Scientist: The target is a putative transcriptional regulator from Bacteria, and the binder is a nanobody.
Target sequence: MIRYHLKHLIADLELKLGQRVSLKEISEKTGIHLSTLSRIANQKAANTTIGNLEKICLFFDCSIGDLVEILPDQEGISQKQAK
Starting binder sequence: QVQLQESGGGLVQAGGSLRLSCAASGGTVTIDSMAWFRQAPGKAREFAAGISKSSRVTDYEDSVKGRFTISRDNAKNTMYLQMNSLKPEDTAVYYCAAVDFSLTFLFSEPDLYKYWGKGTQVTVSS

Co-folded model of the target and the binder:
């Protein structure tokens, strides 16, 4: 399954800035709909576009591997091991 | 201690070009976002251009967009501002600024930058 580290990236930035960074601000700067960002942040976006991932990575100046991680499925590890 | 030193300022005719440099030293591994600000006589300091550590993200104040190009060479710890089609209104002291985290949507906020150079004078005659 895909896990997104968007909440971690936001939290790290907030700590360094000393102020809140809202999904609304990210939506305004990236052009990604707020609902899409919310689903990504809450691990409810199994499918999102590569274009959206690129825009988020540009916002944080990070790599795709900083944003996205592939984890074992909750129902079993065997599916991950097959590939 | 991070130190920033600007160079490349001077007197130029309107329509001319200058290239500013900002050399960083002392703990430069921590530098992330960098920017140029400028201050005309009797005016507040204003944002000119900003650049991310990877150079993938840049931003420009509207009045310089298309004429100024920000760049950086991380191997040399140096940021550049290529200024083309210079106008008398570009006359100012230009300051290099840097901070140790990413500002990609906040390049224009001077209070977020930790390190500042002493400035270099750019004078554009008509």
């Amino acid at each position: 399954m895909i896990r997104y580290h968007l909440k971690h990236l936001i939290a790290d930035l907030e700590l360094k800035l000393g102020q809140r960074v809202s999904l609304k601000e990210i939506s305004e700067k990236t052009g990604i709909h707020l609902s899409t960002l919310s689903r990504i942040a809450n691990q409810k976006a199994a499918n999102t576009t590569i274009g959206n991932l690129e825009k988020i990575c540009l916002f944080f100046d990070c790599s795709i591997g900083d944003l996205v991680e592939i984890l074992p499925d909750q129902e079993g590890i065997s599916q991950k091991q097959a590939k | 201690q991070v130190q920033l030193q600007e160079s490349g300022g001077g007197l130029v005719q309107a329509g001319g070009s200058l290239r500013l440099s900002c050399a960083a030293s002392g703990g430069t591994v921590t530098i992330d976002s960098m920017a140029w600000f400028r201050q005309a006589p009797g005016k507040a300091r204003e944002f000119a251009a900003g650049i991310s550590k990877s150079s993938r993200v840049t931003d420009y104040e509207d009045s310089v967009k298309g004429r100024f190009t920000i760049s950086r060479d991380n191997a040399k710890n140096t940021m550049y501002l290529q200024m083309n089609s210079l106008k008398p209104e570009d006359t100012a002291v230009y300051y290099c600024a840097a901070v140790d985290f990413s500002l990609t949507f906040l390049f224009s906020e001077p209070d977020l930058y930790k390190y500042w150079g002493k400035g270099t004078q750019v004078t554009v005659s008509s």
The structures and binding effects discussed here are all inferred by computation; none is an experimental observation.

Scientist: Counting residues straight along each chain, the first round is T30→V/D32→N/L103→I/L106→R. In the binder's CDR1, T30 touches nothing steadily and D32 sits near the target's D61, acid facing acid. In CDR3, L103 grazes the target's L17 and L106 packs against it. Is this variant a stronger or weaker binder than the template?

Colleague: Stronger, by prediction, so all four replacements carry forward. R106 now forms a salt bridge with the target's E25 and a hydrogen bond to Q19. N32 only grazes D61, while V30 and I103 have no steady contact. Nearby, F101 reaches L13 and F105 reaches L17. A likely reason is charge: the round removes an acid beside D61 and sets a base beside E25. The four arrive together, so none can claim the gain alone.

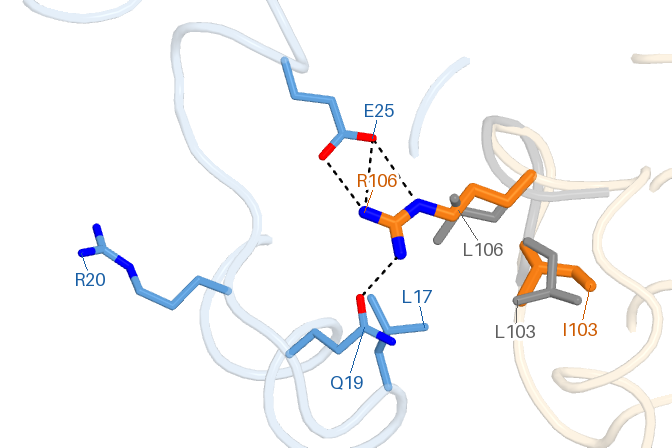
Close-up of L106→R and L103→I, with the old side chains in gray, the new ones in orange and the target's L17, Q19, R20 and E25 in blue. These views use one predicted model apiece and draw its polar contacts as dashes; the text follows the consensus of the predictions, so the two can differ.

Scientist: On that new template, take V99→A/F107→L. Both are CDR3 residues with no steady target contact. Does the pair strengthen the binding?

Colleague: Yes, the predicted binding strengthens, and both replacements join the template. Yet A99 and L107 don't touch the target either. The one new contact is T104 resting against D61. That hardly explains the gain; the smaller side chains may let the loop settle differently, but the contacts can't confirm it.

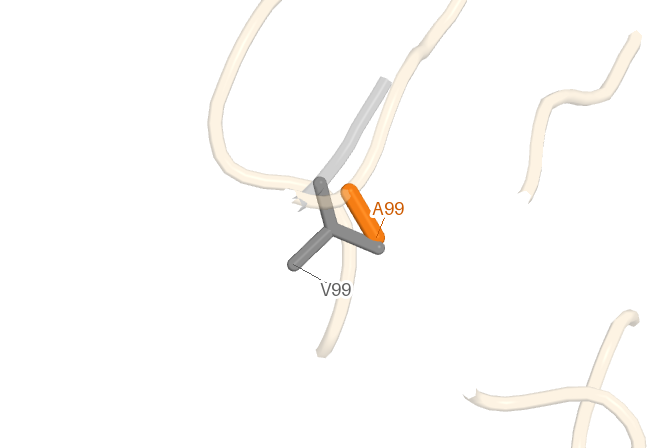
Close-up of V99→A, where no target residue lies close enough to be drawn.

Scientist: Next is S54→A/F101→L/R106→A/L112→F. S54, in CDR2, hydrogen-bonds to D61 through both backbone and side chain. F101 packs on L13, K16 and L17, R106 holds Q19 and E25, and L112 packs on L17. How is the favourability of binding affected?

Colleague: It goes down a long way in the predictions, and the template stays as it is. The model can't place this variant with confidence, so there are no new contacts to read. One plausible factor is that A106 has no charge to offer E25, but with four replacements at once the blame can't be assigned.

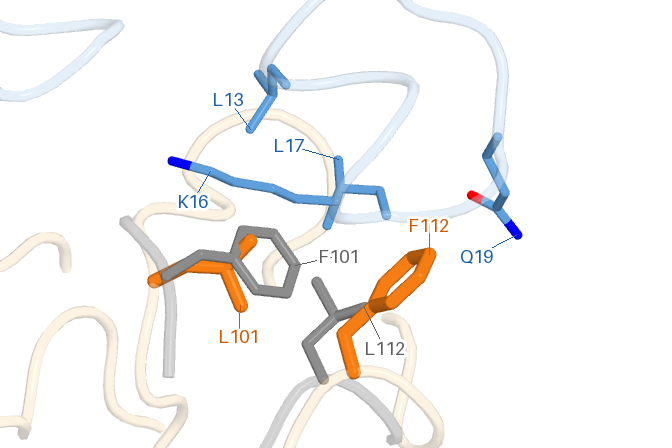
Close-up of F101→L and L112→F, with the target's L13, K16, L17 and Q19.

Scientist: Now V30→T/N32→E/R106→L/P110→E. V30 and P110 have no steady contact, N32 grazes D61, and R106 pairs with E25 and Q19. Should this combination be avoided?

Colleague: Yes, predicted binding drops sharply, and the template stands. L106 only brushes L17, and the bonds to Q19 and E25 are gone. T30, E32 and E110 touch nothing steadily. S102 swaps its bond to the backbone of F60 for contact with D61, which doesn't make up the difference. The lost charge pair with E25 is a likely contributor, though E32 also brings an acid back near D61.

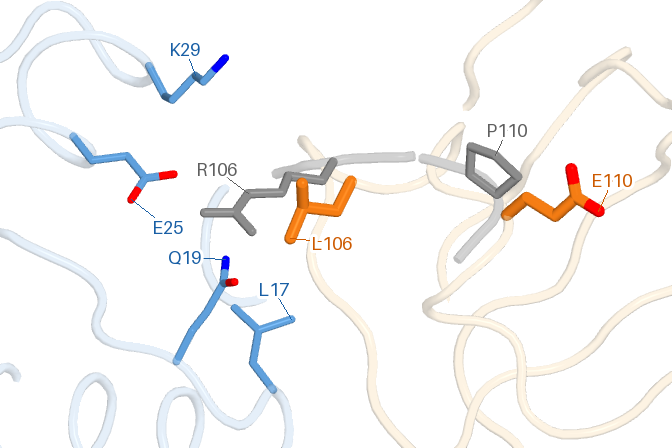
Close-up of R106→L and P110→E, with the target's L17, Q19, E25 and K29.

Scientist: Then R56→I/F101→R/R106→K/L112→W. R56, in CDR2, packs on L58, forms a salt bridge with D61 and bonds to the backbone of C62. F101 covers L13, K16 and L17, R106 holds Q19 and E25, and L112 sits on L17. Is this predicted to strengthen or weaken binding?

Colleague: Predicted to weaken it, and by a lot; the template is unchanged. No trustworthy placement comes out for this one. R101 would bring a positive charge up to the target's K16, which may be part of the trouble. K106 keeps its charge, so this round can't say whether lysine could do arginine's job there.

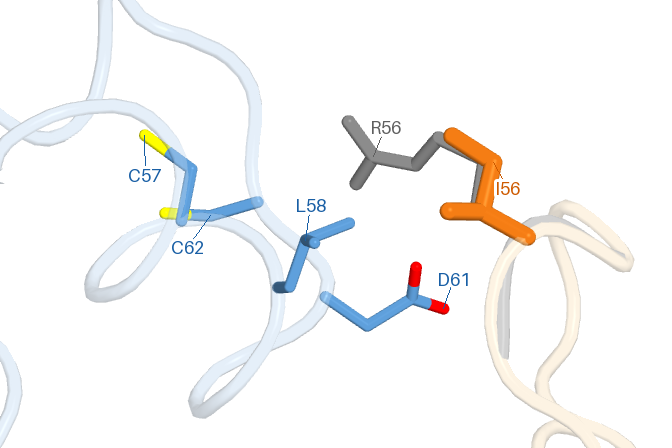
Close-up of R56→I, with the variant laid onto the earlier design's pose and the target's C57, L58, D61 and C62 drawn.

Scientist: A smaller round: R56→S/F101→S. The old contacts are the same, with R56 on L58, D61 and C62, and F101 on L13, K16 and L17. Stronger or weaker than the template?

Colleague: Much weaker, by prediction, so neither replacement is kept. Again the binder has no reliable position on the target. Serine is small and uncharged, so it probably can't replace either the arginine's charge or the phenylalanine's greasy bulk. Which loss matters more is left open.

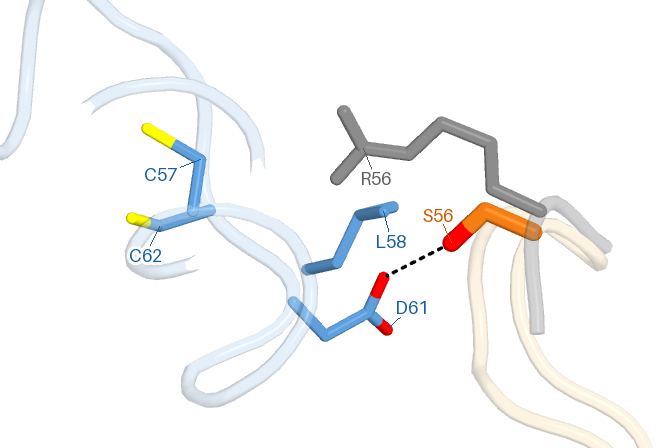
Close-up of R56→S, with the target's C57, L58, D61 and C62.

Scientist: Next, K53→Q/F101→D/F105→Y/L112→S. K53 bonds to D61 through its backbone. F101 packs on L13, K16 and L17. F105 packs on L13, L17 and F59, with a backbone bond to K29, and L112 packs on L17. Does this strengthen the binding?

Colleague: No, the predicted binding gets far weaker, and the template holds. The model loses its grip on where the binder sits. An acidic D101 beside L13 and L17 is a poor swap for an aromatic ring, which may account for some of the fall. The other three replacements can't be cleared or blamed.

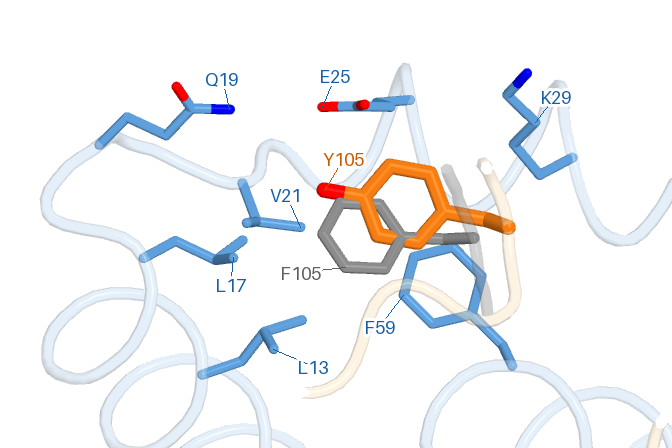
Close-up of F105→Y, with the target's L13, L17, Q19, V21, E25, K29 and F59.

Scientist: And K53→H/V57→Y/S102→H/F105→E? K53 has that backbone bond to D61, V57 packs on L58, S102 bonds to the backbone of F60, and F105 covers L13, L17 and F59. What happens to the favourability of binding?

Colleague: It is expected to fall steeply, so the template stays. This variant has no dependable pose either. E105 would put a charge where a greasy ring meets L13, L17 and F59, a likely penalty, but the round doesn't isolate it.

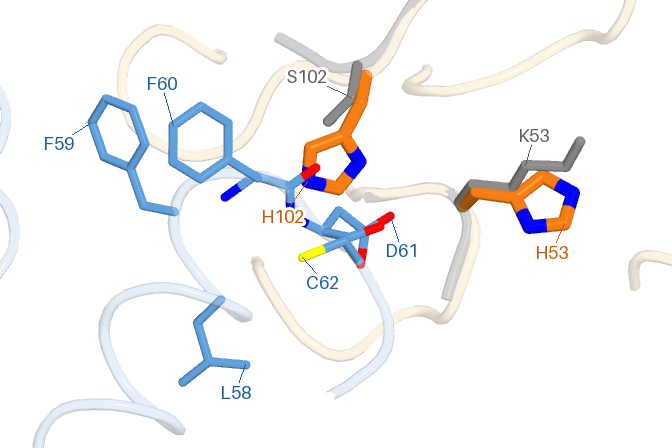
Close-up of S102→H and K53→H, with the variant laid onto the earlier design's pose and the target's L58, F59, F60, D61 and C62 drawn.

Scientist: Consider S54→Y/F105→P. S54 bonds to D61 through backbone and side chain, and F105 has its packing on L13, L17 and F59 plus the backbone bond to K29. Is this one to avoid?

Colleague: Yes, binding drops heavily in the predictions, and the template is kept. P105 still packs on L13 and F59 and keeps the backbone bond to K29. Y54, however, has no steady contact, and K53 loses its bond to D61 as well. R56 lets go of C62, and F101 leaves L13. The bulk of tyrosine may disturb CDR2, though P105 changes too. New bonds from S102 to D61 and from R106 to the backbone of R20 don't rescue it.

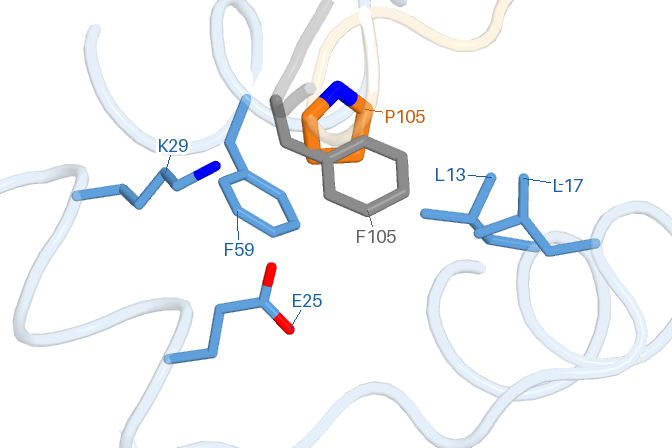
Close-up of F105→P, with the target's L13, L17, E25, K29 and F59.

Scientist: Now two tyrosines, F105→Y/R106→Y. F105 packs on L13, L17 and F59, while R106 pairs with E25 and bonds to Q19. Is binding predicted to strengthen or weaken?

Colleague: To weaken, by a large margin; the template remains. Y106 actually looks busy: it packs on L17, E25, K29 and F59 and hydrogen-bonds to E25. Y105 keeps F59 and meets K29, but leaves L13 and L17. T104 also loses its bond to the backbone of L58. Tyrosine carries no positive charge for E25, which may matter, but the contacts alone don't explain so large a fall.

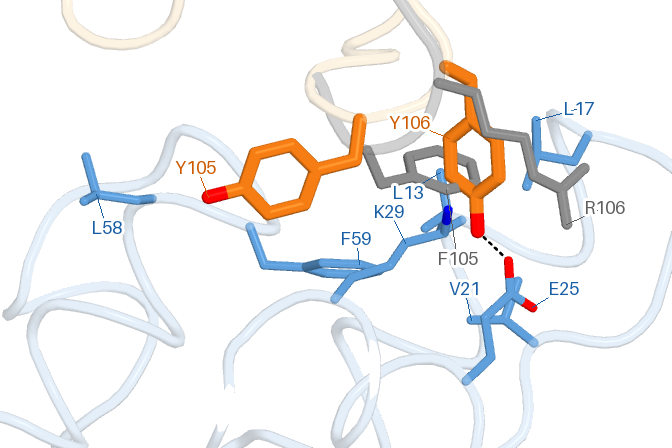
Close-up of R106→Y and F105→Y, with the target's L13, L17, V21, E25, K29, L58 and F59.

Scientist: Next, S54→R/F101→D/S102→R/R106→T. S54 holds D61, F101 packs on L13, K16 and L17, S102 bonds to the backbone of F60, and R106 holds Q19 and E25. Stronger or weaker?

Colleague: Far weaker, as modelled, and nothing is carried forward. The binder can't be positioned with confidence. T106 can't supply the charge that pairs with E25, one probable weakness among four simultaneous replacements.

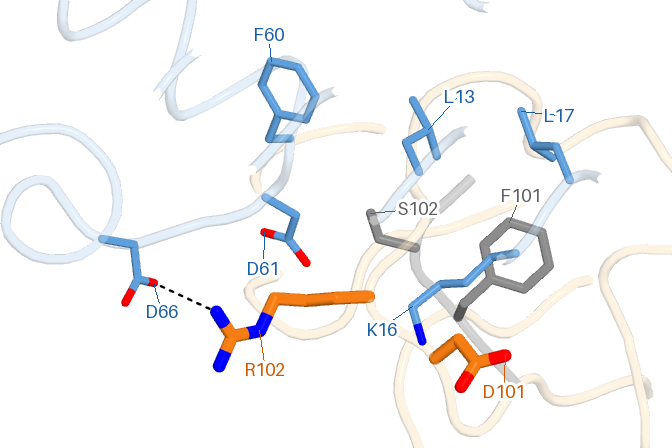
Close-up of S102→R and F101→D, with the target's L13, K16, L17, F60, D61 and D66.

Scientist: Then V30→T/N32→Q/R106→L/P110→E, which repeats an earlier round except for Q instead of E at 32. V30 and P110 still touch nothing steadily, N32 grazes D61, and R106 holds E25 and Q19. Does it strengthen binding?

Colleague: No, predicted binding is again much weaker, and the template stands. L106 just skims L17, and Q32 has no steady contact. F105 shifts onto K29, losing L17 and its backbone bond. S102 moves from the backbone of F60 to D61. Since neutral Q32 fares badly too, an acid at 32 isn't needed for the drop; the shared loss of R106's charge is a likelier factor.

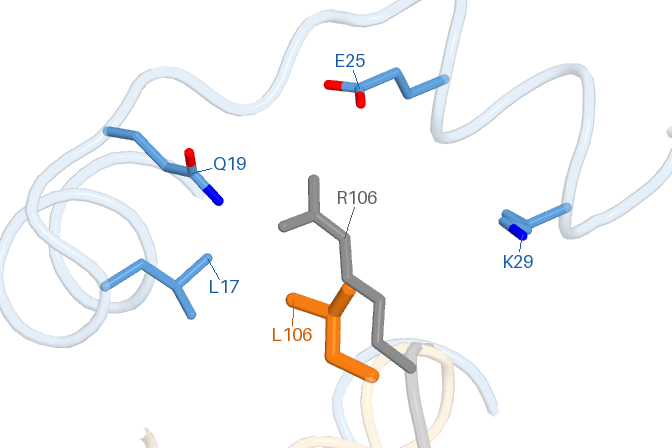
Close-up of R106→L, with the target's L17, Q19, E25 and K29.

Scientist: Next, N32→V/S52→I/S54→L/V57→R. N32 grazes D61, S52 rests against it, S54 bonds to it twice, and V57 packs on L58. How does the favourability of binding change?

Colleague: It is computed to go down sharply, leaving the template in place. The whole pose shifts. V32 and I52 rest against D61, and L54 packs on L58 and D61 while keeping its backbone bond. But R57 touches nothing steadily, and R56 loses both L58 and its salt bridge with D61. Swapping greasy V57 for a charged side chain beside L58 is a plausible cause, not a proven one.

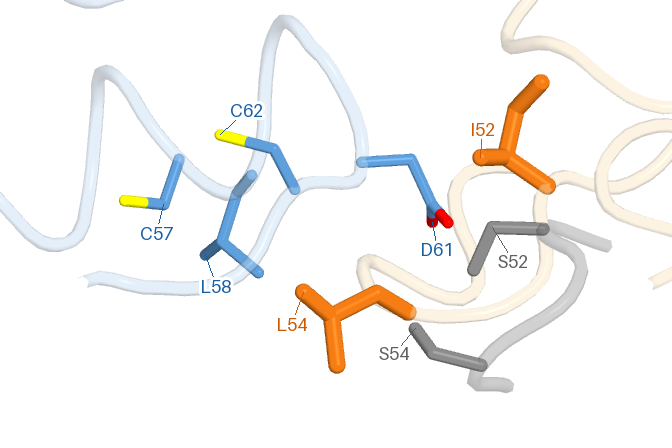
Close-up of S54→L and S52→I, with the target's C57, L58, D61 and C62.

Scientist: What about S52→A/R56→L/T104→L/R106→L? S52 rests on D61. R56 holds L58, D61 and C62. T104 bonds to the backbones of L58 and F59 and touches D61, and R106 holds Q19 and E25. Should it be avoided?

Colleague: Yes, the predictions show a severe loss, so the template doesn't change. No pose is reliable enough to interpret. Two arginines that face acids, D61 and E25, both become uncharged leucines, which probably hurts, although the round can't separate them from the other replacements.

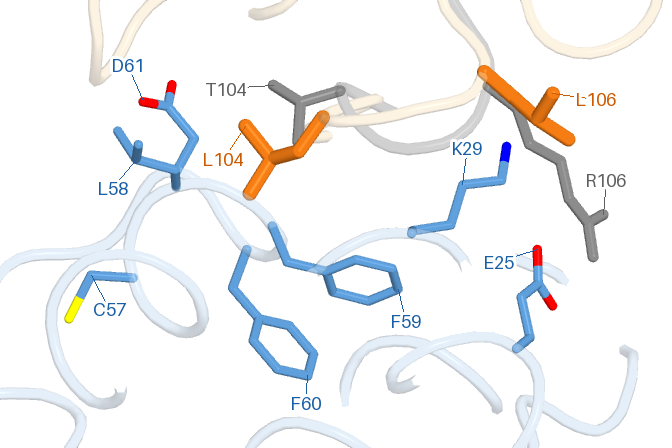
Close-up of T104→L and R106→L, with the variant laid onto the earlier design's pose and the target's E25, K29, C57, L58, F59, F60 and D61 drawn.

Scientist: Now a round all in CDR3: A99→V/R106→L/S108→R/P110→E. Only R106 has steady contacts, to Q19 and E25. Is binding predicted to strengthen or weaken?

Colleague: To weaken, plainly but less drastically than in the previous round; the template stays. L106 packs on L17 but gives up Q19 and E25. V99, R108 and E110 make no steady contact, and T104 loses its bonds to the backbones of L58 and F59 and its touch on D61. Losing the charge pair with E25 fits the result, without being the only candidate.

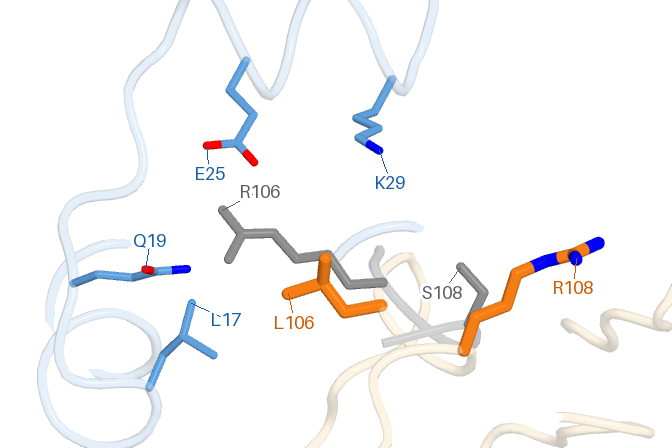
Close-up of R106→L and S108→R, with the target's L17, Q19, E25 and K29.

Scientist: Take S55→G/F105→L/S108→R/E109→P. F105 packs on L13, L17 and F59, with the backbone bond to K29. S55, S108 and E109 have no steady contact. Stronger or weaker than the template?

Colleague: Stronger, by prediction, and all four replacements enter the template. L105 packs on I26, K29 and F59 and keeps the backbone bond to K29. G55, R108 and P109 still touch nothing steadily. N32 now hydrogen-bonds to D61, K53 packs on it, and R56 gains a salt bridge with E54. K53 and S54 give up their bonds to D61. Leucine is smaller than phenylalanine but still greasy, so it may suit I26 and F59; the credit is shared all the same.

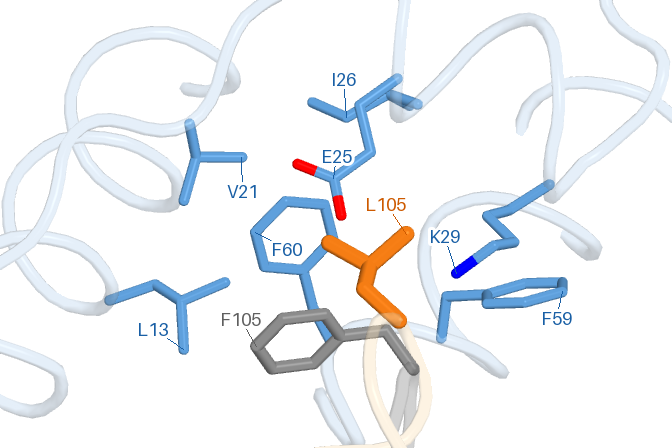
Close-up of F105→L, with the target's L13, V21, E25, I26, K29, F59 and F60.

Scientist: On this updated template, R56→I/S102→L/T104→I/R106→L. R56 pairs with E54 and packs on L58. S102 bonds to the backbone of F59, and T104 packs on F59. R106 pairs with E25 and bonds to Q19 and the backbone of R20. Does this strengthen binding?

Colleague: No, the predicted binding falls far below the template's, which stays as it is. The model finds no confident placement. The positive charges facing E54 and E25 both disappear, a likely part of the problem, but S102 and T104 also lose their polar side chains.

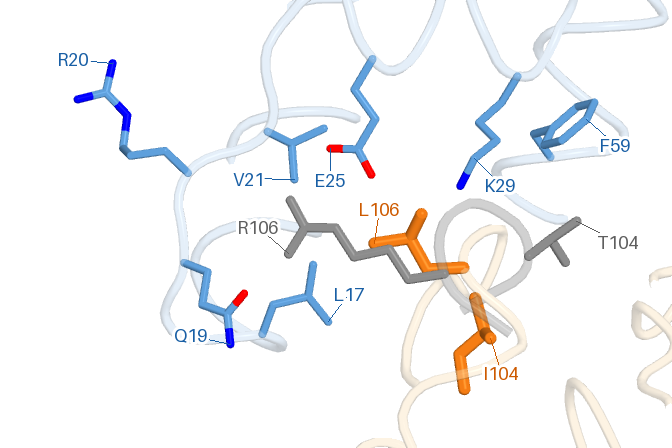
Close-up of R106→L and T104→I, with the variant laid onto the earlier design's pose and the target's L17, Q19, R20, V21, E25, K29 and F59 drawn.

Scientist: So which design is the best overall?

Colleague: The template that includes G55, L105, R108 and P109. It is predicted to bind far better than the starting nanobody, with a confidently modelled interface.
Best design sequence: QVQLQESGGGLVQAGGSLRLSCAASGGTVVINSMAWFRQAPGKAREFAAGISKSGRVTDYEDSVKGRFTISRDNAKNTMYLQMNSLKPEDTAVYYCAAADFSITLRLRPPDLYKYWGKGTQVTVSS

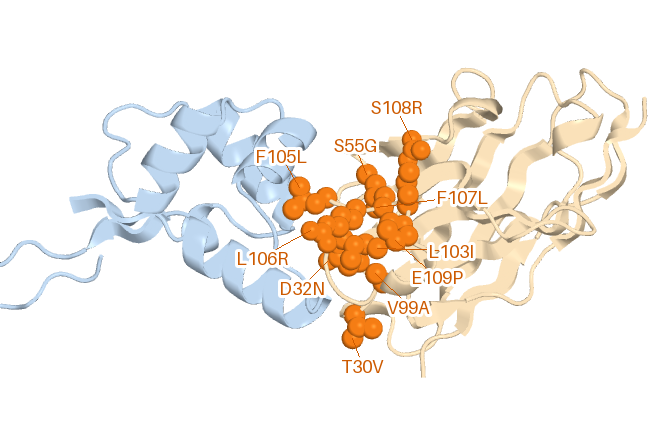
The whole final complex, with the target in pale blue, the binder in pale orange and the side chains that differ from the start as orange spheres.

Scientist: What does this target want from a binder?

Colleague: The predictions favor arginine at 106, facing E25 and Q19. Every replacement tried there loses, including lysine and tyrosine, though always in company. They also favor arginine at 56, near the acids E54 and D61 and against L58; isoleucine, serine and leucine all come out far worse in mixed rounds.

Scientist: And the greasy positions?

Colleague: Keep F101 on L13, K16 and L17, and L112 on L17. At 105, leucine is in the best design, while tyrosine, glutamate and proline sit in losing rounds. V57 is best left small and greasy, as tyrosine and arginine both appear in losing rounds.

Scientist: What about the polar positions?

Colleague: Asparagine at 32 suits D61 better than the original acid seems to, while E, Q and V there all come with losses. S102 and T104 are worth keeping for their contacts around F59. S54 is less certain: its replacements all sit in losing rounds, yet the best design no longer uses its bonds to D61.

Scientist: What should be avoided?

Colleague: Acids near D61, charges in the greasy patch around L13, L17 and F59, and the loss of either arginine. Away from the contacts, judge with care: S108→R appears in both a losing and a winning round, so its own effect is unresolved.